# Mutating a nanobody against a Fusarium transferase

The target is a transferase-family protein from the Fusarium fujikuroi species complex, possibly a single domain of it: MNEFNFKDLFIKHPEKPNLWLYMGRSNDIICLEDAQKLSPIETENMICAHPSVKGCVMIGNGQKFACLMVELKDDVPRDLGTIEGLRKGLGDIIDQADQNQLRRGYLRRDYIIIADPKRPLPRTEKGTISRRAALKRCEEEFVAFYRLKGEATVGVGQRTAERA

The starting nanobody, numbered sequentially along its chain, is: QVQLQESGGGLVQAGGSLRLSCAASGRTFSSYTVGWFRQAPGKEREFVATVRRSDGDTVYADFVKGRFTLSRDNAKNMVYLQMNSLKPEDTAVYYCGASELYSYIAFPSDIAYWGQGTQVTVSS

Predicted structure:
Amino acid sequence: MNEFNFKDLFIKHPEKPNLWLYMGRSNDIICLEDAQKLSPIETENMICAHPSVKGCVMIGNGQKFACLMVELKDDVPRDLGTIEGLRKGLGDIIDQADQNQLRRGYLRRDYIIIADPKRPLPRTEKGTISRRAALKRCEEEFVAFYRLKGEATVGVGQRTAERA
Amino acid sequence: QVQLQESGGGLVQAGGSLRLSCAASGRTFSSYTVGWFRQAPGKEREFVATVRRSDGDTVYADFVKGRFTLSRDNAKNMVYLQMNSLKPEDTAVYYCGASELYSYIAFPSDIAYWGQGTQVTVSS
């Protein structure tokens, strides 16, 4: 499969050899295991509109479902009840975001990680979160999350004995 | 791939104390958020206390009310739960659980590795 490095991702049409399909911008598109394409931007914006959130990043390349890592503002209390309530509220926002998709069911309310305040998401010099840098720095945690969910098709070799 | 072994459970009268231990093998506890959970018959497993992977901060369930203290000994690869002022409602199987996530609080749904459990029975 041939790609071009112009920030836009194209692939050859499977039946028409002189036609290329536009897949969107490579850094902004999540390609799930079933080839479903998701743009993370609207969902990230909806999550970041929450008053307790200072940033988030969505990932999920090669996975069945997308996952969101969410940074809370520094002044948010970190007690058990507060965090449990935030998980529920952010889950409600994810449910709304899924309903906005042309194809539903790829954004799951329990596919959320609250970022550790001691491990802030990497940002560019302009202060925006870098999806590529976040994926690299947090790869171990993303892999662990998908293993916990029983979904380890990419980057994890540990699904061999589970309930197949 | 961590394996967890709990010990220290038993029968104790109300007001008494027990110290639970969780030993890890295969991997060190510094790689995990580690916690204690409990399950009474016919009930769901519930959060008791965790120690966070990133900084060692501890979080306790409200019902603990200062009666339990979680500690970690990295040199011995052990986590302990000191349980004081025990009440009959503390009767349960206590489980050690470990999560590879850097989550601030490890709820039961965040736990990838469980021990076999140790019974705590508090008589009135």

All the structures and effects that follow are a model's predictions, plausible but unverified by experiment.

## Y102W

Against the starting nanobody, our first incumbent, Y102W is predicted to leave binding about the same. In CDR3, the tyrosine lies against the target's D116, R119 and E141, with a backbone hydrogen bond to E141. Tryptophan keeps that bond and the R119 and E141 contacts but lets go of D116, while the binder's L101 picks up E141. It looks like an even trade, and we keep the incumbent.

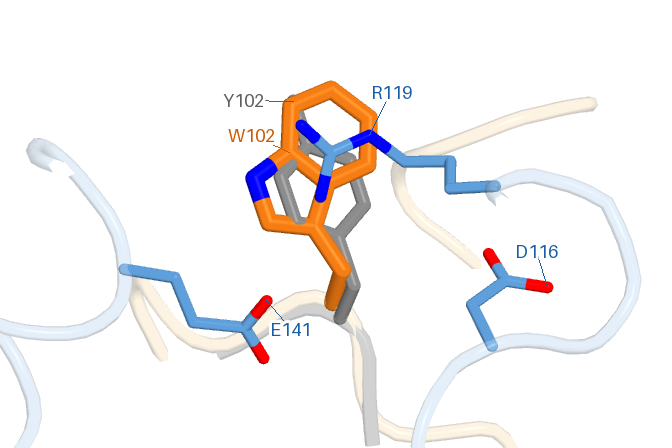
Y102W near the target's D116, R119 and E141, with the old side chain in gray, the new one in orange and target residues in blue. Throughout, dashed lines are the polar contacts of just the one model drawn; the text counts only contacts that most of the models share.

## S109D

Next is the binder carrying S109D, which roughly matches the incumbent in predicted binding. This CDR3 serine only grazes the target's R87 and L148. An aspartate could in principle pair with the arginine, but it merely brushes L148. The position seems too peripheral to matter much, so the serine stays.

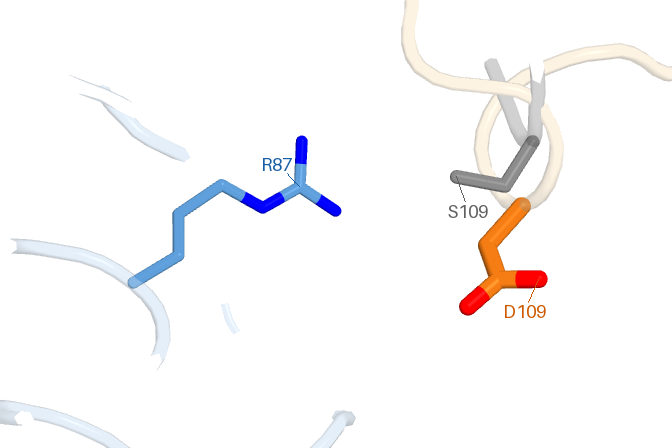
S109D beside the target's R87.

## R52Y + Y102W + Y104F + A112Q

R52Y + Y102W + Y104F + A112Q is expected to improve binding. The nanobody settles into a different pose. In CDR2, position 52 exchanges a salt bridge with the target's D116 for aromatic contact with R78. The binder's R53 takes over D116, and its D55 pairs with R78.

In CDR3, W102 now lies against the target's R78, I114, D116 and P117, and Q112 reaches L148 more fully than alanine did. Position 104 moves from R78 into a largely hydrophobic patch formed by the target's I83, L86, R87, I112 and I114, a natural home for a ring without a hydroxyl. Among the losses is the salt bridge from the binder's E100 to the target's R147.

Y102W made little difference alone, and we cannot credit any single mutation. All four go forward in the new incumbent.

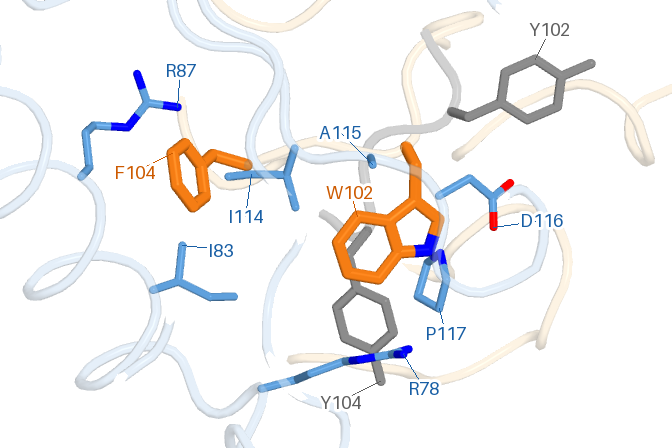
Y102W and Y104F among the target's R78, I83, R87, I114, D116 and P117.

## D55N + D57R + F104Y + D110E

Relative to the incumbent, D55N + D57R + F104Y + D110E is predicted to make a far poorer binder. The model finds no reliable placement, so we can only reason from the old contacts. The binder's D55 and D57 both pair with the target's R78, and now one is neutral and the other positive. F104 gains a hydroxyl in greasy surroundings, and the binder's D110, paired with the target's R87, grows longer. Any of these could contribute, and none is kept.

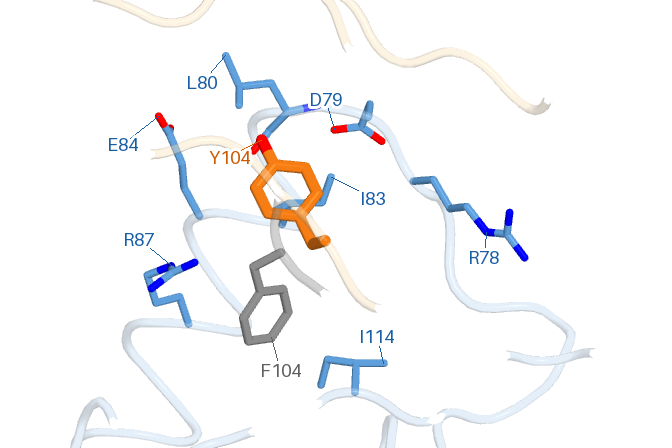
F104Y, laid onto the earlier pose, near the target's R78, L80, I83, R87 and I114.

## V59P

Now take the binder carrying V59P, which falls far short of the incumbent in predicted binding. This CDR2 valine rests against the target's R78, D79, L80 and I83, whereas proline makes no lasting contact. The pose shifts, parting the binder's framework residue F47 from the target's L80, and its R53 from D116. Proline restricts the backbone and lacks an amide hydrogen, so it may also distort this stretch. We keep valine.

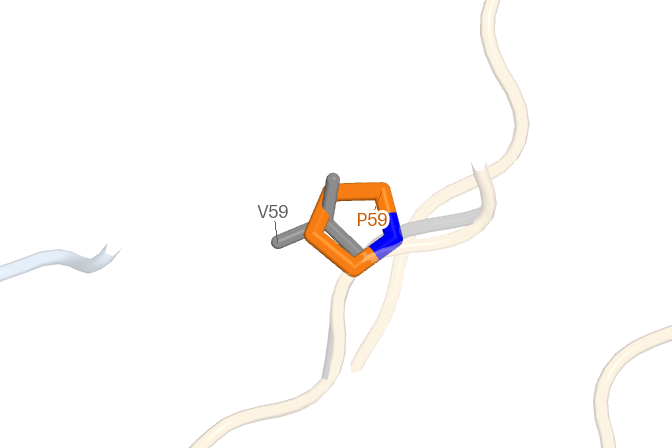
V59P, with the old binder laid onto the new pose and no target residue close enough to draw.

## S54R

S54R is expected to weaken binding sharply. The small CDR2 serine hydrogen-bonds to the target's D116 and sits against K118. A long, positive arginine probably fits badly beside that lysine, and it ends up just skimming the target's E140. The binder shifts, and its D55 and D57 abandon R78 for K118. New salt bridges evidently need not make up for old ones, and the serine stays.

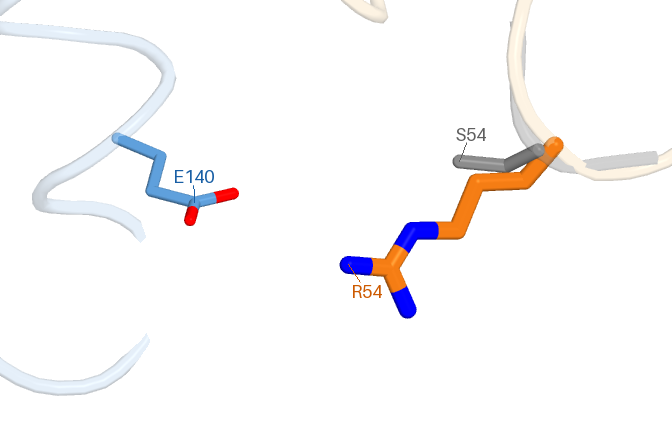
S54R near the target's E140, with the old binder laid onto the new pose.

## D110Y

Compared with the incumbent, D110Y is predicted to give a better binder. This CDR3 aspartate gives up its salt bridge with the target's R87. In return, tyrosine hydrogen-bonds to the backbone of the target's I112 and leans against F145, while the binder's L101 and S103 gain contact with I113. A ring with a polar tip plausibly suits this spot, covering nonpolar surface while satisfying a backbone group. This design becomes the incumbent.

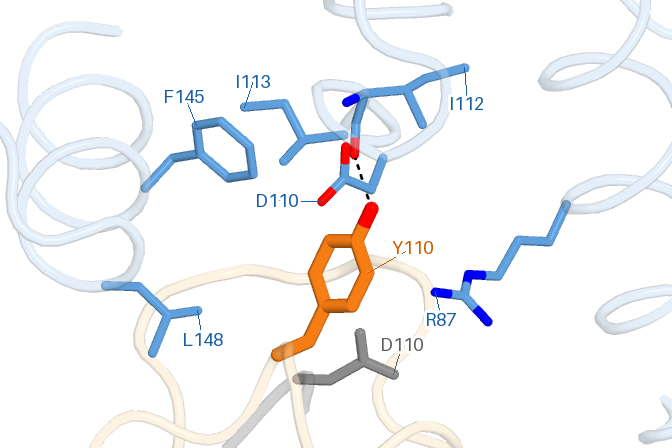
The binder's D110Y among the target's R87, D110, I112, I113, F145 and L148.

## W102F

Here we have the binder carrying W102F, which is predicted to underperform the incumbent by a wide margin. Tryptophan spans the target's R78, I114, D116 and P117. Phenylalanine ends up by R119, E140 and E141 instead, and the pose moves, breaking the salt bridge from the binder's R53 to D116. Tyrosine and tryptophan were interchangeable in the starting pose, but this arrangement seems to depend on the larger ring. We keep tryptophan.

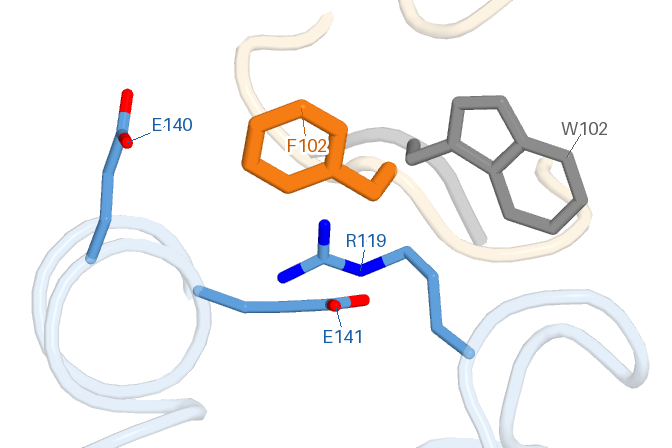
W102F near the target's R119, E140 and E141, with the old binder laid onto the new pose.

## F29I

F29I is expected to leave binding essentially as is. Neither phenylalanine nor isoleucine at this CDR1 position keeps in touch with the target, so the interface has little reason to respond. The incumbent stands.

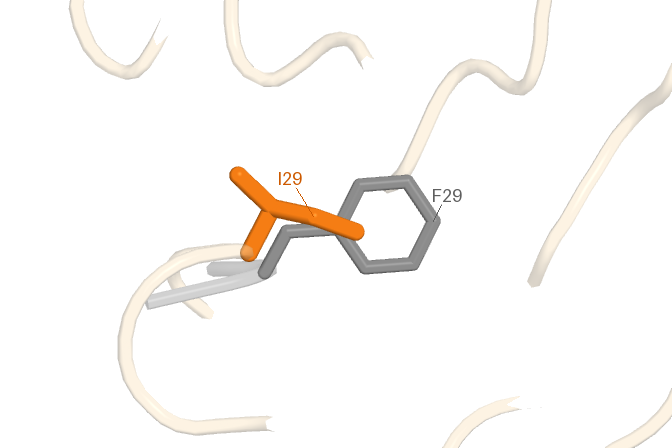
F29I, with no target residue close enough to draw.

## Q112R

Set against the incumbent, Q112R is predicted to produce a much poorer binder. The CDR3 glutamine lies against the target's L148. Arginine keeps that contact but brings its positive charge up to the target's R147, and elsewhere the binder's V59 loses D79 and I83. Charge repulsion is the likely cost, and the neutral glutamine stays.

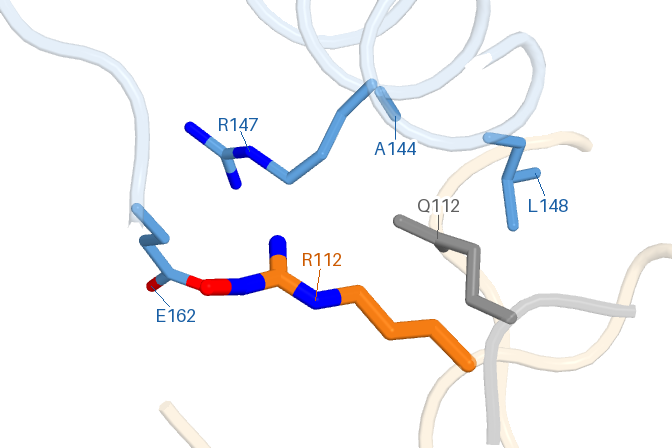
Q112R near the target's A144, R147, L148 and E162.

## D57Y

Consider the binder carrying D57Y, which trails the incumbent badly in predicted binding. The CDR2 aspartate nestles against the target's R78 and forms a salt bridge with it. With tyrosine, no dependable pose emerges. Arginine here was also part of an unfavorable design, and both replacements remove the negative charge and add bulk, so a compact acid seems to be what R78 needs. We retain it.

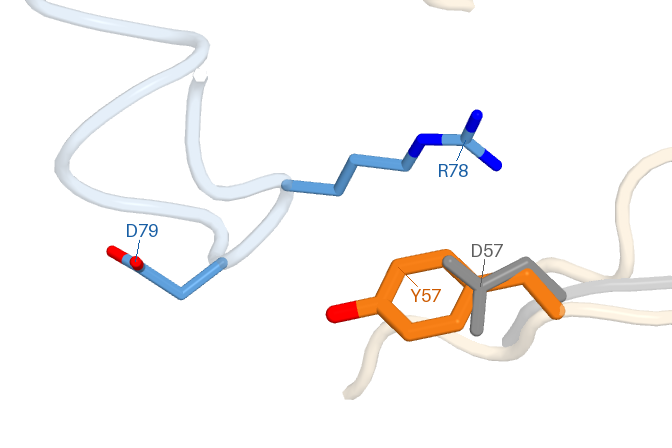
D57Y, laid onto the earlier pose, beside the target's R78 and D79.

## S103N + F104L + F107L + Y110N

S103N + F104L + F107L + Y110N is expected to weaken binding greatly. N103 preserves serine's hydrogen bond to the backbone of the target's I114, but the other CDR3 positions all retreat. L104 holds only I83 of its former patch, L107 loses the target's E84 and R87, and N110 gives up I112 and F145 for a glancing touch on L148. Shrinking the aromatics probably leaves too much surface uncovered, though we cannot separate the effects. The incumbent remains.

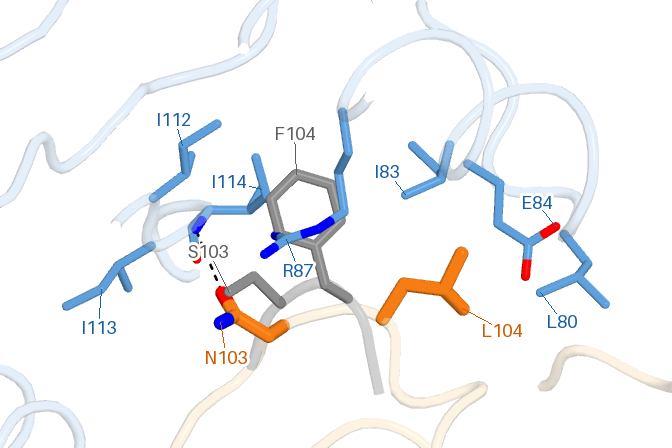
F104L and S103N near the target's I83, R87, I112, I113 and I114.

## E100S

Next to the incumbent, E100S is predicted to make a far weaker binder. This CDR3 glutamate touches the target's A144 and sits close to the like-charged E140, so you might expect removing its charge to help. Yet with serine the model cannot place the binder with any certainty. The contacts do not explain this, and we keep glutamate.

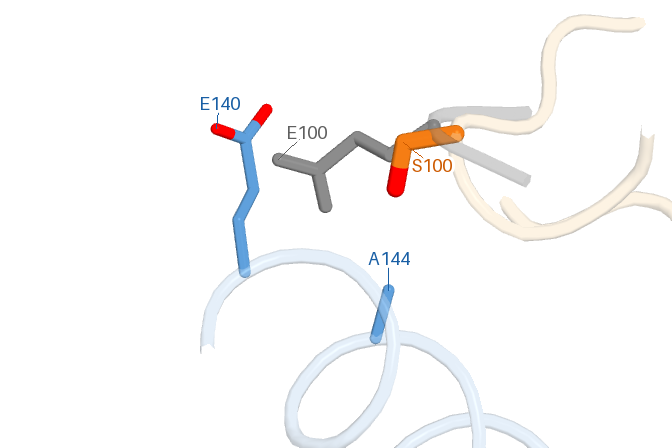
E100S, laid onto the earlier pose, near the target's E140 and A144.

## E100N + F104E + Y110L + Q112I

Now comes the binder carrying E100N + F104E + Y110L + Q112I, which lags far behind the incumbent in predicted binding. No trustworthy pose is found. In the old arrangement, E104 would put a charge among the target's I83, L86, I112 and I114, and L110 could not make tyrosine's hydrogen bond to the target backbone. The binder also loses its glutamate beside A144 and its glutamine against L148. We cannot single out a cause, and nothing carries forward.

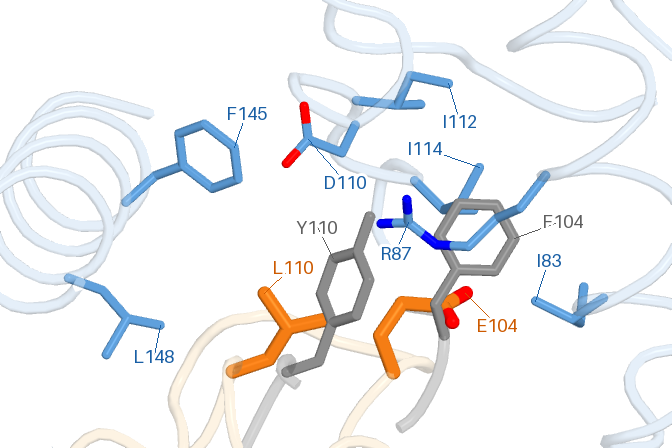
F104E and Y110L among the target's I83, R87, I112, I114, F145 and L148.

## S103G

S103G is expected to strengthen binding. The CDR3 serine contacts the target's I113 and I114 and hydrogen-bonds to the I114 backbone. Glycine gives this up and only brushes I114, but the binder's Y110 now also presses against the target's I112. The contacts alone hardly account for the gain; perhaps glycine's small size and flexibility let the neighboring aromatics seat better. This design is the new incumbent.

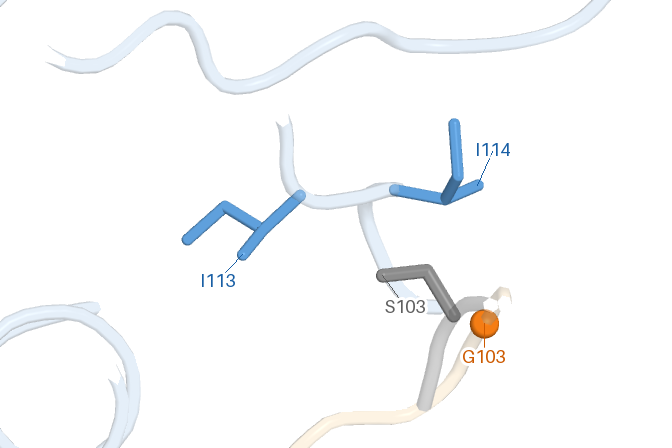
S103G beside the target's I113 and I114.

## F104P

Against the incumbent, F104P is predicted to leave a far poorer binder. Phenylalanine reaches the target's I83, L86, R87, I112 and I114, while proline touches only I83. The binder's L101 also loses I113, and new contacts from its Y52 and A106 do not appear to compensate. Proline probably both underfills the patch and constrains CDR3, so phenylalanine stays.

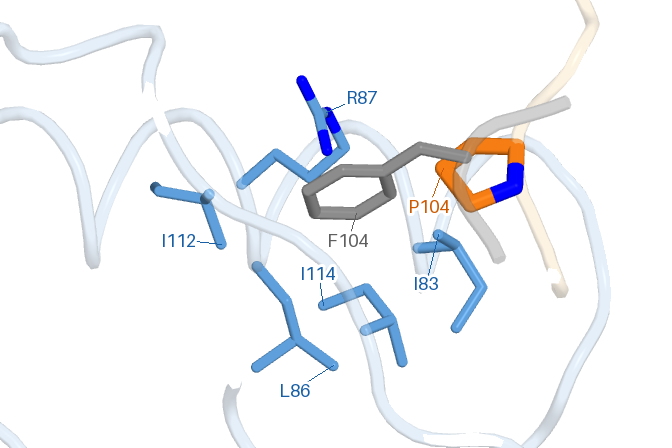
F104P among the target's I83, L86, R87, I112 and I114.

## The best design

The best design carries R52Y + Y102W + S103G + Y104F + D110Y + A112Q. It is predicted to bind far better than the starting nanobody, with a confidently modelled interface.

Its sequence is: QVQLQESGGGLVQAGGSLRLSCAASGRTFSSYTVGWFRQAPGKEREFVATVYRSDGDTVYADFVKGRFTLSRDNAKNMVYLQMNSLKPEDTAVYYCGASELWGFIAFPSYIQYWGQGTQVTVSS

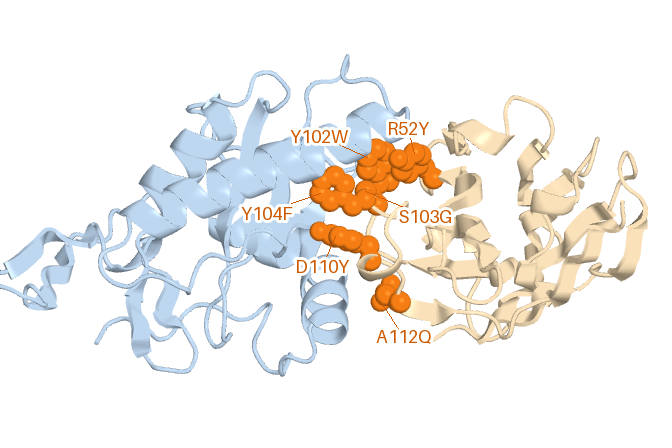
The final complex, with the target in pale blue, the binder in pale orange and side chains that differ from the start as orange spheres.

## What this target wants

The predictions favor an aromatic CDR3 spread over the target's I112–I114 strand and the nearby helices. That means tryptophan at 102 against the target's I114 and P117, phenylalanine at 104 in the patch around I83 and L86, and tyrosine at 110 reaching F145 and the I112 backbone. The binder's L101 and F107 extend this surface, and glycine is preferred to serine at 103.

In CDR2, they favor aspartates at 55 and 57 facing the target's R78, with valine alongside at 59, and R53 and a small serine at 54 engaging the target's D116. At the edge, they favor a neutral glutamine at 112 and, for unclear reasons, glutamate at 100.

They argue against smaller side chains at 102 and 104, proline at 59 or 104, losing the acid at 57, and arginine at 54 or 112, where the target's own K118 and R147 are close by.